# Editing a minibinder against a phage gp6-like head-tail connector protein

Target, a phage gp6-like head-tail connector protein: MTLELEKLITEIRQDYQIPPYFQDTGLMRYLEEGKARLDFLNPGQSLDDDYTFRMLLKNYVYYAYHHKVNEWEDNYKALILSWQMGSEVKTHADA

Starting binder, 88 residues: NKKDRRFEILYRQLRKLVKALVKKKKTEESKKEKKELRKILNKLIRKYRTAIKDAIKNIKDKKKRTAVVQELKVRMRRVKALKKELDQ

Computed backbone of the complex, before any changes:
């Protein structure tokens, strides 16, 4: 687990009011799952440099905490596509 | 390969959405979904047009410039074909 993901746990607890009895290991598992999914969809993005990536990941964990990941995918479909499109065009400019 | 893989993932997602909407009965709901997807496809086409203009203006090496522009045009043509399929 990275120090960066541990910092996101603190943000998630504050932003979404996650009670202390739900353990960090559970949130970390959701973070790792969400990051793997988003890395697959848009490879090569950095959480430090990409606010949209960071926001999508934090929202994924919130939805996963409520067992509603299907709703996350539907609700953020357009934003995920827009995020992928921005990266796609930018990558070719650096070639 | 990351560049080619990113486009293929994006293209597959868009194609899946287009195919699903083409099969749906024409209702007010499906018309709204098509309109929304059309906006997304148009936005991507505009981004490719801008990227092509930028490559022509900014890439100094002629061989590199030609390769980048050609690749962007091919990708834009594939997205335009999805838009035509959606509009049938």
């Amino acid at each position: 687990m990275t120090l960066e993901l541990e910092k996101l746990i603190t943000e998630i607890r504050q932003d979404y009011q996650i009670p202390p009895y739900f353990q960090d290991t559970g949130l970390m598992r959701y973070l790792e799952e969400g990051k793997a999914r988003l890395d697959f969809l848009n490879p090569g993005q950095s959480l430090d440099d990409d606010y949209t990536f960071r926001m999508l990941l934090k929202n994924y964990v919130y939805y996963a905490y409520h067992h509603k990941v299907n709703e996350w995918e539907d609700n953020y479909k357009a934003l995920i596509l827009s995020w992928q499109m921005g990266s796609e065009v930018k990558t070719h400019a650096d070639a | 390969n990351k560049k080619d893989r990113r486009f293929e993932i994006l293209y597959r997602q868009l194609r899946k959405l287009v195919k699903a909407l083409v099969k749906k009965k024409k209702t007010e709901e499906s018309k709204k979904e098509k309109k929304e997807l059309r906006k997304i496809l148009n936005k991507l086409i505009r981004k490719y047009r801008t990227a092509i203009k930028d490559a022509i203006k900014n890439i100094k090496d002629k061989k590199k410039r030609t390769a980048v522009v050609q690749e962007l045009k091919v990708r834009m043509r594939r997205v335009k074909a999805l838009k035509k399929e959606l509009d049938q």

The site comprised the target's C-terminal helix and a nearby stretch from Phe40 to Gln45. The binder's first helix reached both, its second lay against target Met85 and Val89, and its third met Glu88, His92 and Ala95.

Structures and effects on binding were all computed from a model's assessment of the interface, never measured. Each design was made from, and compared with, the best so far, called the reference. Edited residues are always the binder's, and the residues they touch are the target's.

## Lysine 47 to arginine, glutamate 71 to proline

Lys47, in the second helix, rested on Val89, while Glu71, in the third, grazed His92. Computationally, the binder carrying both edits bound less well than the starting one. It could not be placed reliably. Proline lacks the amide hydrogen a helix needs, making it a plausible but unproven cause.

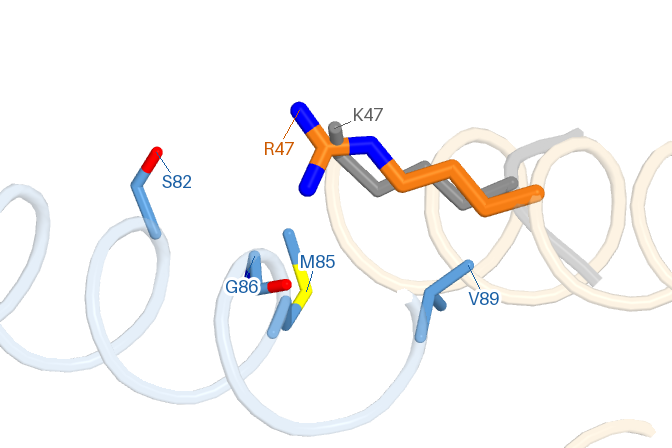
Lysine 47 to arginine near target Met85 and Val89, with the old side chain gray, the new one orange and target residues blue. Here and below, any dashes link polar atoms that lie close in one sampled model; the text follows the consensus of the predictions, so the two can differ.

## Arginine 6 to lysine, glutamine 13 to asparagine

In the first helix, Arg6 hydrogen-bonded to Asn42, Thr91 and the Pro43 backbone, and Gln13 to Gln84. With these edits, the binder was predicted to bind far less avidly. Its position became uncertain. Both replacements keep the general chemistry but shorten the reach, which may have mattered in combination.

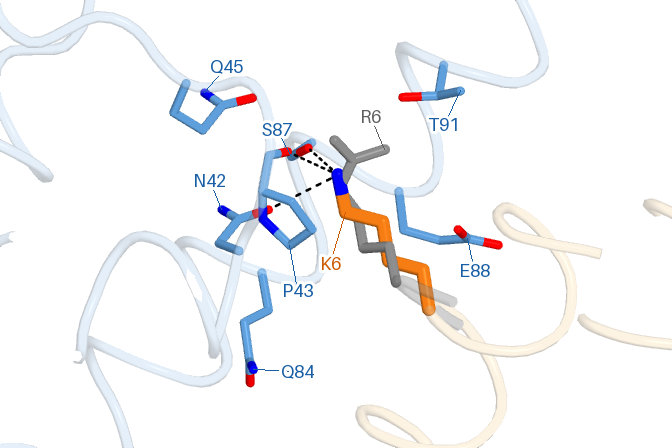
Arginine 6 to lysine among target Asn42, Pro43, Ser87, Glu88 and Thr91.

## Lysine 2 to arginine, arginine 75 to glutamine

Lys2 only brushed Pro43, whereas Arg75, in the third helix, formed a salt bridge with Glu88 and a hydrogen bond with His92. This pair was expected to weaken the complex greatly. No dependable arrangement emerged. Neutral glutamine cannot form that salt bridge, which seemed the likelier explanation.

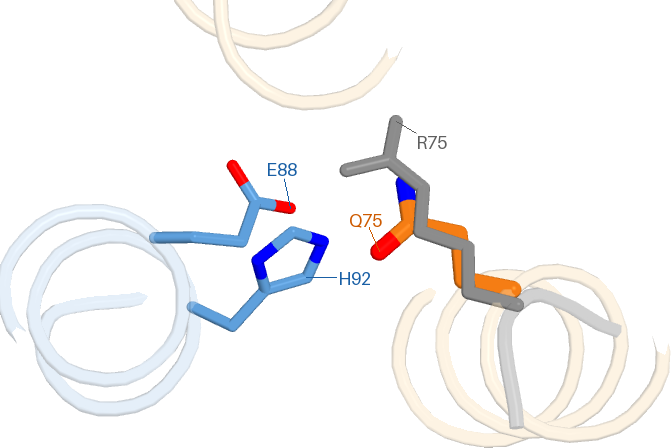
Arginine 75 to glutamine beside target Glu88 and His92.

## Lysine 2 to leucine, lysine 47 to aspartate

These were the lysines at the edge of Pro43 and against Val89. The model indicated improved binding, and this design became the reference. Leu2 lay on Pro43 and Gly44, and Asp47 kept the Val89 contact. Leucine probably suited the nonpolar proline ring, although the charge reversal at 47 could also have contributed.

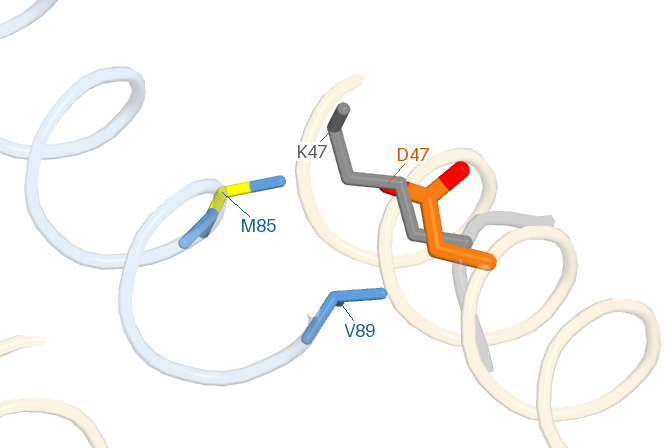
Lysine 47 to aspartate beside target Met85 and Val89.

## Arginine 6 to lysine, glutamine 13 to asparagine, with Leu2 and Asp47

In the new reference, Arg6 still bonded to Asn42, Pro43 and Thr91, and Gln13 to Gln84. Here the two edits lowered predicted affinity sharply. Again the binder had no convincing placement, so Leu2 and Asp47 apparently could not compensate for this combination.

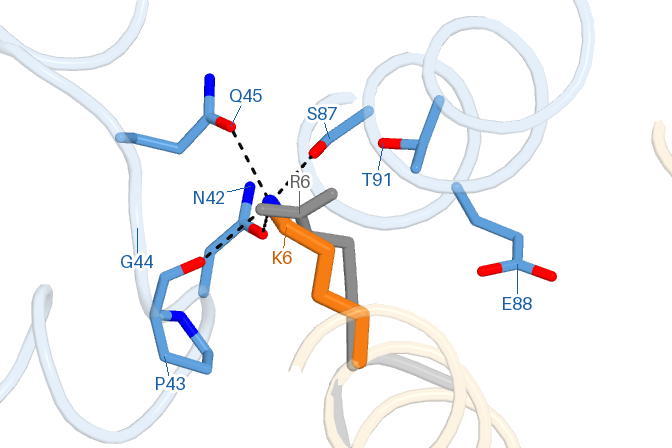
Arginine 6 to lysine near target Asn42, Pro43, Gln45 and Thr91.

## Arginine 6 to histidine, phenylalanine 7 to asparagine

Arg6 linked the Asn42 loop to the target's C-terminal helix, and Phe7 lay against Glu88. Once edited, the binder was predicted to grip far more loosely. Its location was unresolved. Histidine may have been too short to span the gap, and asparagine offers little of phenylalanine's packing surface.

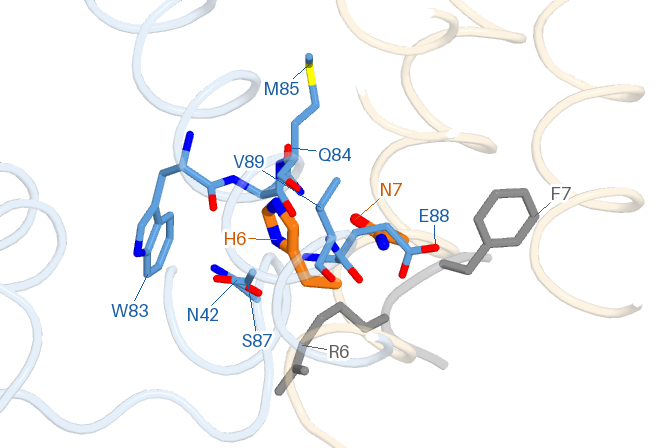
Arginine 6 to histidine and phenylalanine 7 to asparagine, laid onto the reference pose near target Asn42, Ser87 and Glu88.

## Tyrosine 48 to valine, isoleucine 59 to alanine

Tyr48, in the second helix, both packed against and hydrogen-bonded to Glu88, while Ile59, in a loop, skimmed Ala95. In the calculation, this binder compared very unfavorably with the reference. No trustworthy complex formed. Valine has neither tyrosine's ring nor its hydroxyl, so losing the hold on Glu88 was a reasonable suspect.

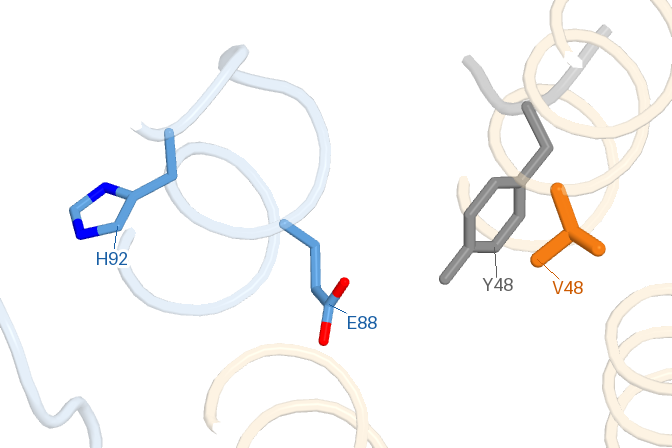
Tyrosine 48 to valine near target Glu88 and His92.

## Leucine 44 to valine, lysine 64 to tyrosine

Leu44, in the second helix, sat on Met85, and Lys64, in the third, on the terminal Ala95. With both replaced, the modelled binder bound much less avidly. Its orientation was left in doubt. Valine is shorter and less comfortable in a helix, and may have covered Met85 poorly, though the tyrosine could also have interfered.

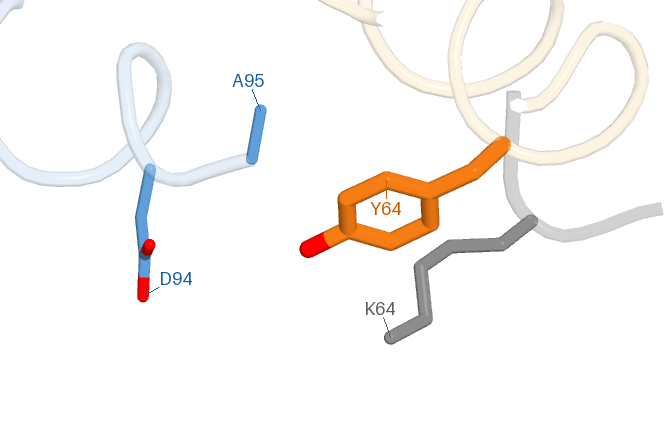
Lysine 64 to tyrosine beside target Asp94 and Ala95.

## Isoleucine 9 to leucine, leucine 44 to histidine

Ile9, in the first helix, touched Leu41 and Pro43, while Leu44 covered Met85. These edits were expected to weaken the complex. The binder shifted, with His44 hydrogen-bonding to Ser82 and lying on Gly86, and Leu9 making no lasting contact. Binder Arg6 gained a salt bridge to Glu88 but released Asn42, and binder Tyr48 and Arg75 lost their polar links to Glu88. The new bonds apparently did not repay those losses.

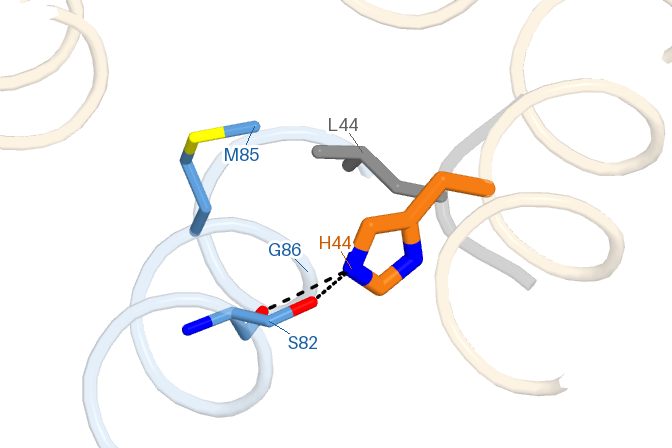
Leucine 44 to histidine near target Ser82, Met85 and Gly86, with the old binder laid onto the new pose.

## Arginine 6 to leucine, leucine 10 to histidine

Arg6 supplied hydrogen bonds to the loop and Thr91, and Leu10, a turn away, nestled against Gln84, Met85 and Glu88. The prediction was severely impaired binding. No clear binding geometry remained. Both edits plausibly mismatched their surroundings, putting a hydrocarbon among polar groups and a polar ring against methionine.

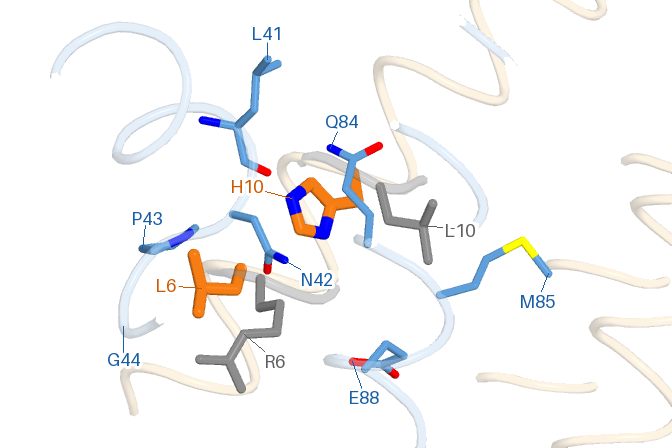
Arginine 6 to leucine and leucine 10 to histidine, laid onto the reference pose near target Asn42, Pro43, Gln84 and Met85.

## Isoleucine 40 to valine, leucine 44 to arginine

Ile40 and Leu44, on successive turns of the second helix, shared Met85. Changing them cut the computed affinity steeply. The binder could not be positioned with any certainty. Every replacement of Leu44 had now accompanied a loss, suggesting that Met85 wanted substantial nonpolar cover, although none was tested alone.

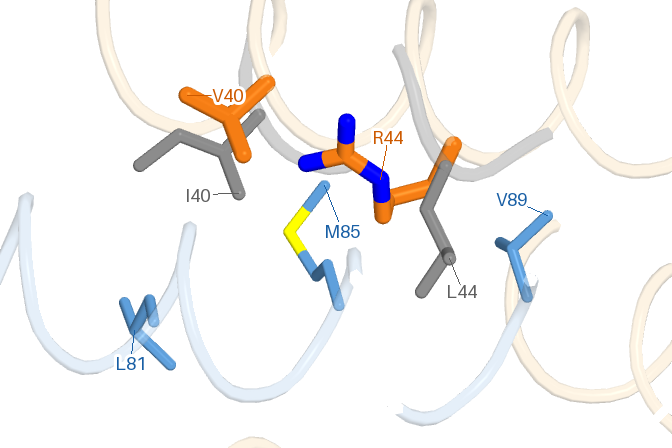
Isoleucine 40 to valine and leucine 44 to arginine, laid onto the reference pose near target Leu81, Met85 and Val89.

## Lysine 3 to alanine, arginine 6 to lysine

Lys3 leaned on Thr91, one turn from Arg6 and its bonds to Asn42, Pro43 and Thr91. With these edits made, the binder was expected to grip more tightly, and it became the reference. Ala3 touched Thr91 and His92. Lys6 hydrogen-bonded to Gln45, Ser87, Thr91 and the Pro43 backbone, and binder Leu2 now reached Thr91 too.

Lys6 had twice fared badly alongside Asn13, so its value seemed to depend on context. Perhaps the small alanine let the helix settle where lysine could reach both loop and helix of the target.

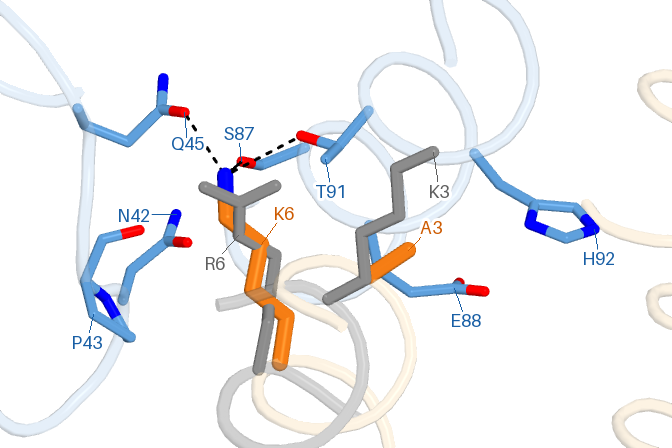
Lysine 3 to alanine and arginine 6 to lysine among target Pro43, Gln45, Ser87, Thr91 and His92.

## Phenylalanine 7 to histidine, valine 68 to leucine

Phe7 packed against Glu88, and Val68, in the third helix, against His92. Computationally, this design bound far worse than the reference. It had no well-defined placement. A second polar replacement at 7 had accompanied a large loss, hinting at a need for the nonpolar ring, but leucine might also have crowded His92.

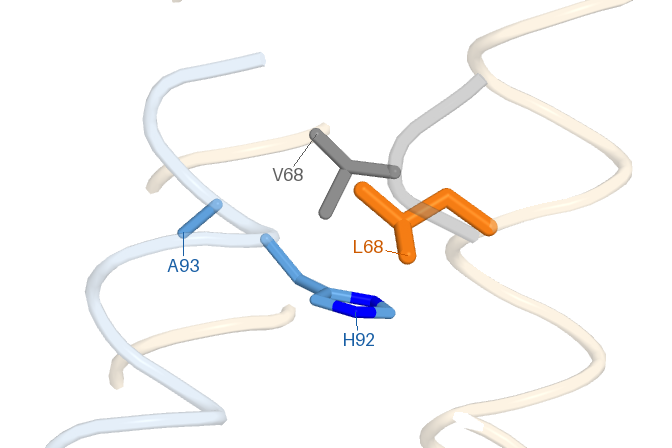
Valine 68 to leucine beside target His92 and Ala93.

## Glutamate 71 to glycine, leucine 72 to serine

In the third helix, Glu71 now rested on His92 and Leu72 on Val89. With this pair, the binder was predicted to bind much more avidly, making it the new reference. Ser72 hydrogen-bonded to His92, including through a backbone contact, while Gly71 hardly touched it. Binder Ile40 and Lys43 picked up Met85, though Leu10 and Gln13 left Leu81. Removing bulk probably let His92 approach a polar partner, but the two contributions could not be separated.

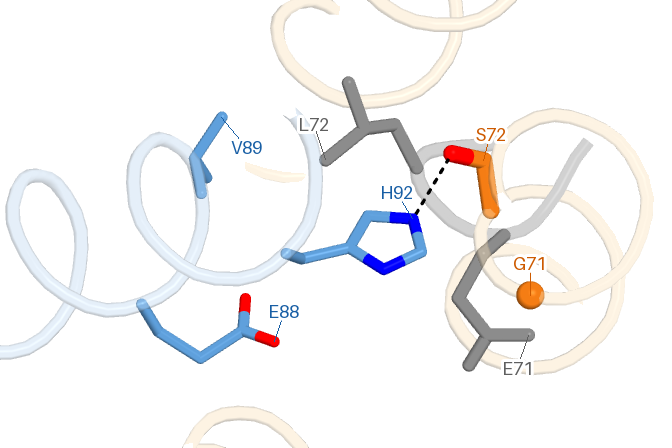
Glutamate 71 to glycine and leucine 72 to serine near target Glu88, Val89 and His92.

## Alanine 3 to glutamate, arginine 5 to tryptophan

Ala3 fitted against Thr91 and His92, and Arg5 lay on Pro43. The edits were expected to weaken the complex considerably. Glu3 gained a hydrogen bond to His92, but Trp5 found no stable contact, and binder Leu2 lost Gly44 and Thr91. The larger residues may have eased the start of the helix away from the target.

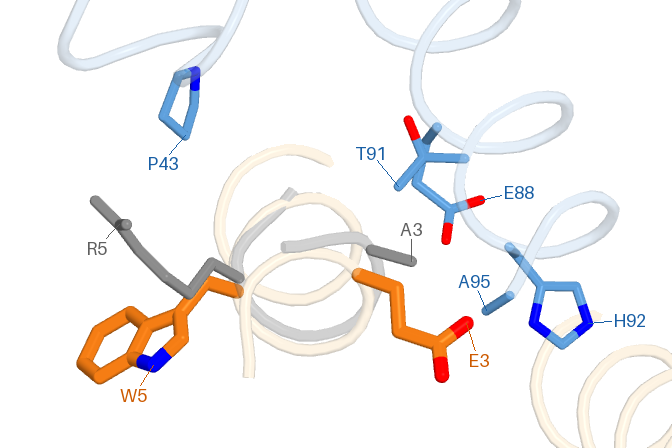
Alanine 3 to glutamate and arginine 5 to tryptophan near target Pro43, Thr91 and His92.

## Alanine 3 to leucine, lysine 6 to asparagine

Ala3 adjoined Thr91 and His92, while Lys6 bonded to Asn42, Gln45, Ser87 and the Pro43 backbone. The model reported greatly impaired binding. It gave no credible docking position. Asparagine lacks lysine's charge and length, and leucine may have overfilled the space by Thr91.

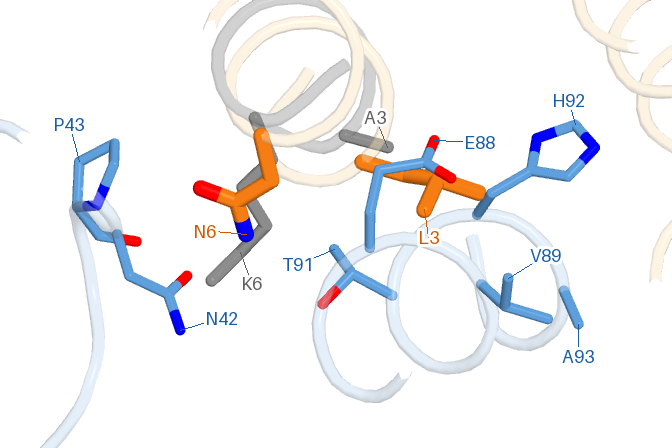
Alanine 3 to leucine and lysine 6 to asparagine, laid onto the reference pose near target Asn42, Pro43, Thr91 and His92.

## Glutamine 13 to asparagine, alanine 20 to aspartate

Gln13 hydrogen-bonded to Gln84, whereas Ala20, farther along the first helix, had no regular partner. These edits left predicted affinity about the same, and the reference was kept. Asn13 preserved the Gln84 bond, and Asp20 stayed clear of the target. Lys6 and Asn13 thus coexisted here, so their earlier losses probably depended on the surrounding residues, in a way the contacts did not explain.

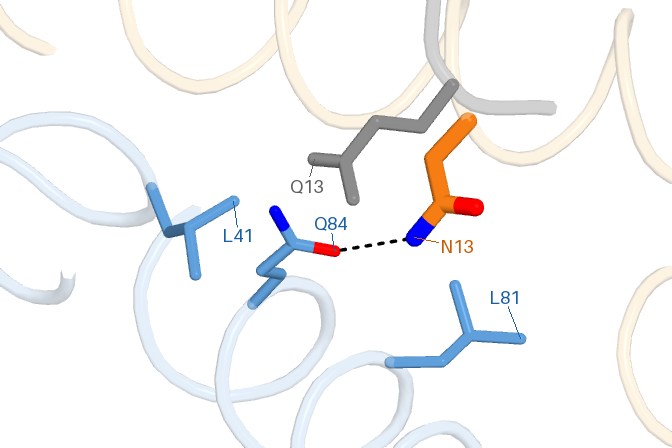
Glutamine 13 to asparagine near target Leu41, Leu81 and Gln84.

## Lysine 6 to arginine, valine 68 to tyrosine

Lys6 held its network of loop and Ser87 bonds, while Val68 touched Ala93 and made a backbone hydrogen bond with His92. Once both were replaced, the computed grip was far looser. Arg6 bonded to Thr91 and the Pro43 backbone but not to Asn42, Gln45 or Ser87. Tyr68 packed on His92 and Ala93 without the backbone bond, and binder Lys64 lost its packing on Ala95. Both the sparser network and the added bulk could have been responsible.

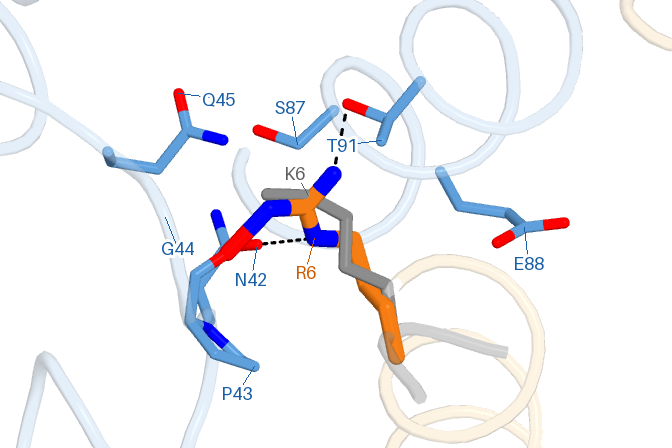
Lysine 6 to arginine among target Asn42, Pro43, Gln45, Ser87 and Thr91.

## The best design and what the target wants

The best design carried Leu2, Ala3, Lys6, Asp47, Gly71 and Ser72. Its interface was modelled with confidence, and its predicted binding far exceeded that of the starting binder.

Its sequence: NLADRKFEILYRQLRKLVKALVKKKKTEESKKEKKELRKILNKLIRDYRTAIKDAIKNIKDKKKRTAVVQGSKVRMRRVKALKKELDQ

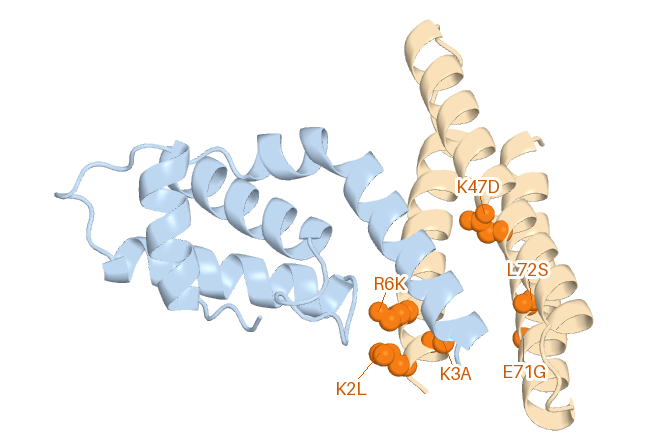
The whole final complex, with the target pale blue, the binder pale orange and side chains that differ from the start as orange spheres.

Because edits came in pairs, individual preferences remain inferences. At the target's Asn42 to Gln45 loop, the predictions favored a long, positively charged donor at binder position 6, best as lysine with a small alanine at 3. Nonpolar Leu2 and Ile9 covered Pro43.

Along the target's C-terminal helix, they favored hydrophobic Leu10, Ile40 and Leu44 around Met85, and an amide at 13 for Gln84. Target Glu88 was best served by the rings of Phe7 and Tyr48, the tyrosine hydroxyl and the charge of Arg75. Near target His92, compact residues did best: Val68, Gly71 and a hydrogen-bonding Ser72.

The predictions argued against short or nonpolar residues at 6, bulk at 3 or 68, proline at 71, smaller or polar residues facing Met85, and giving up the binder's hold on Glu88.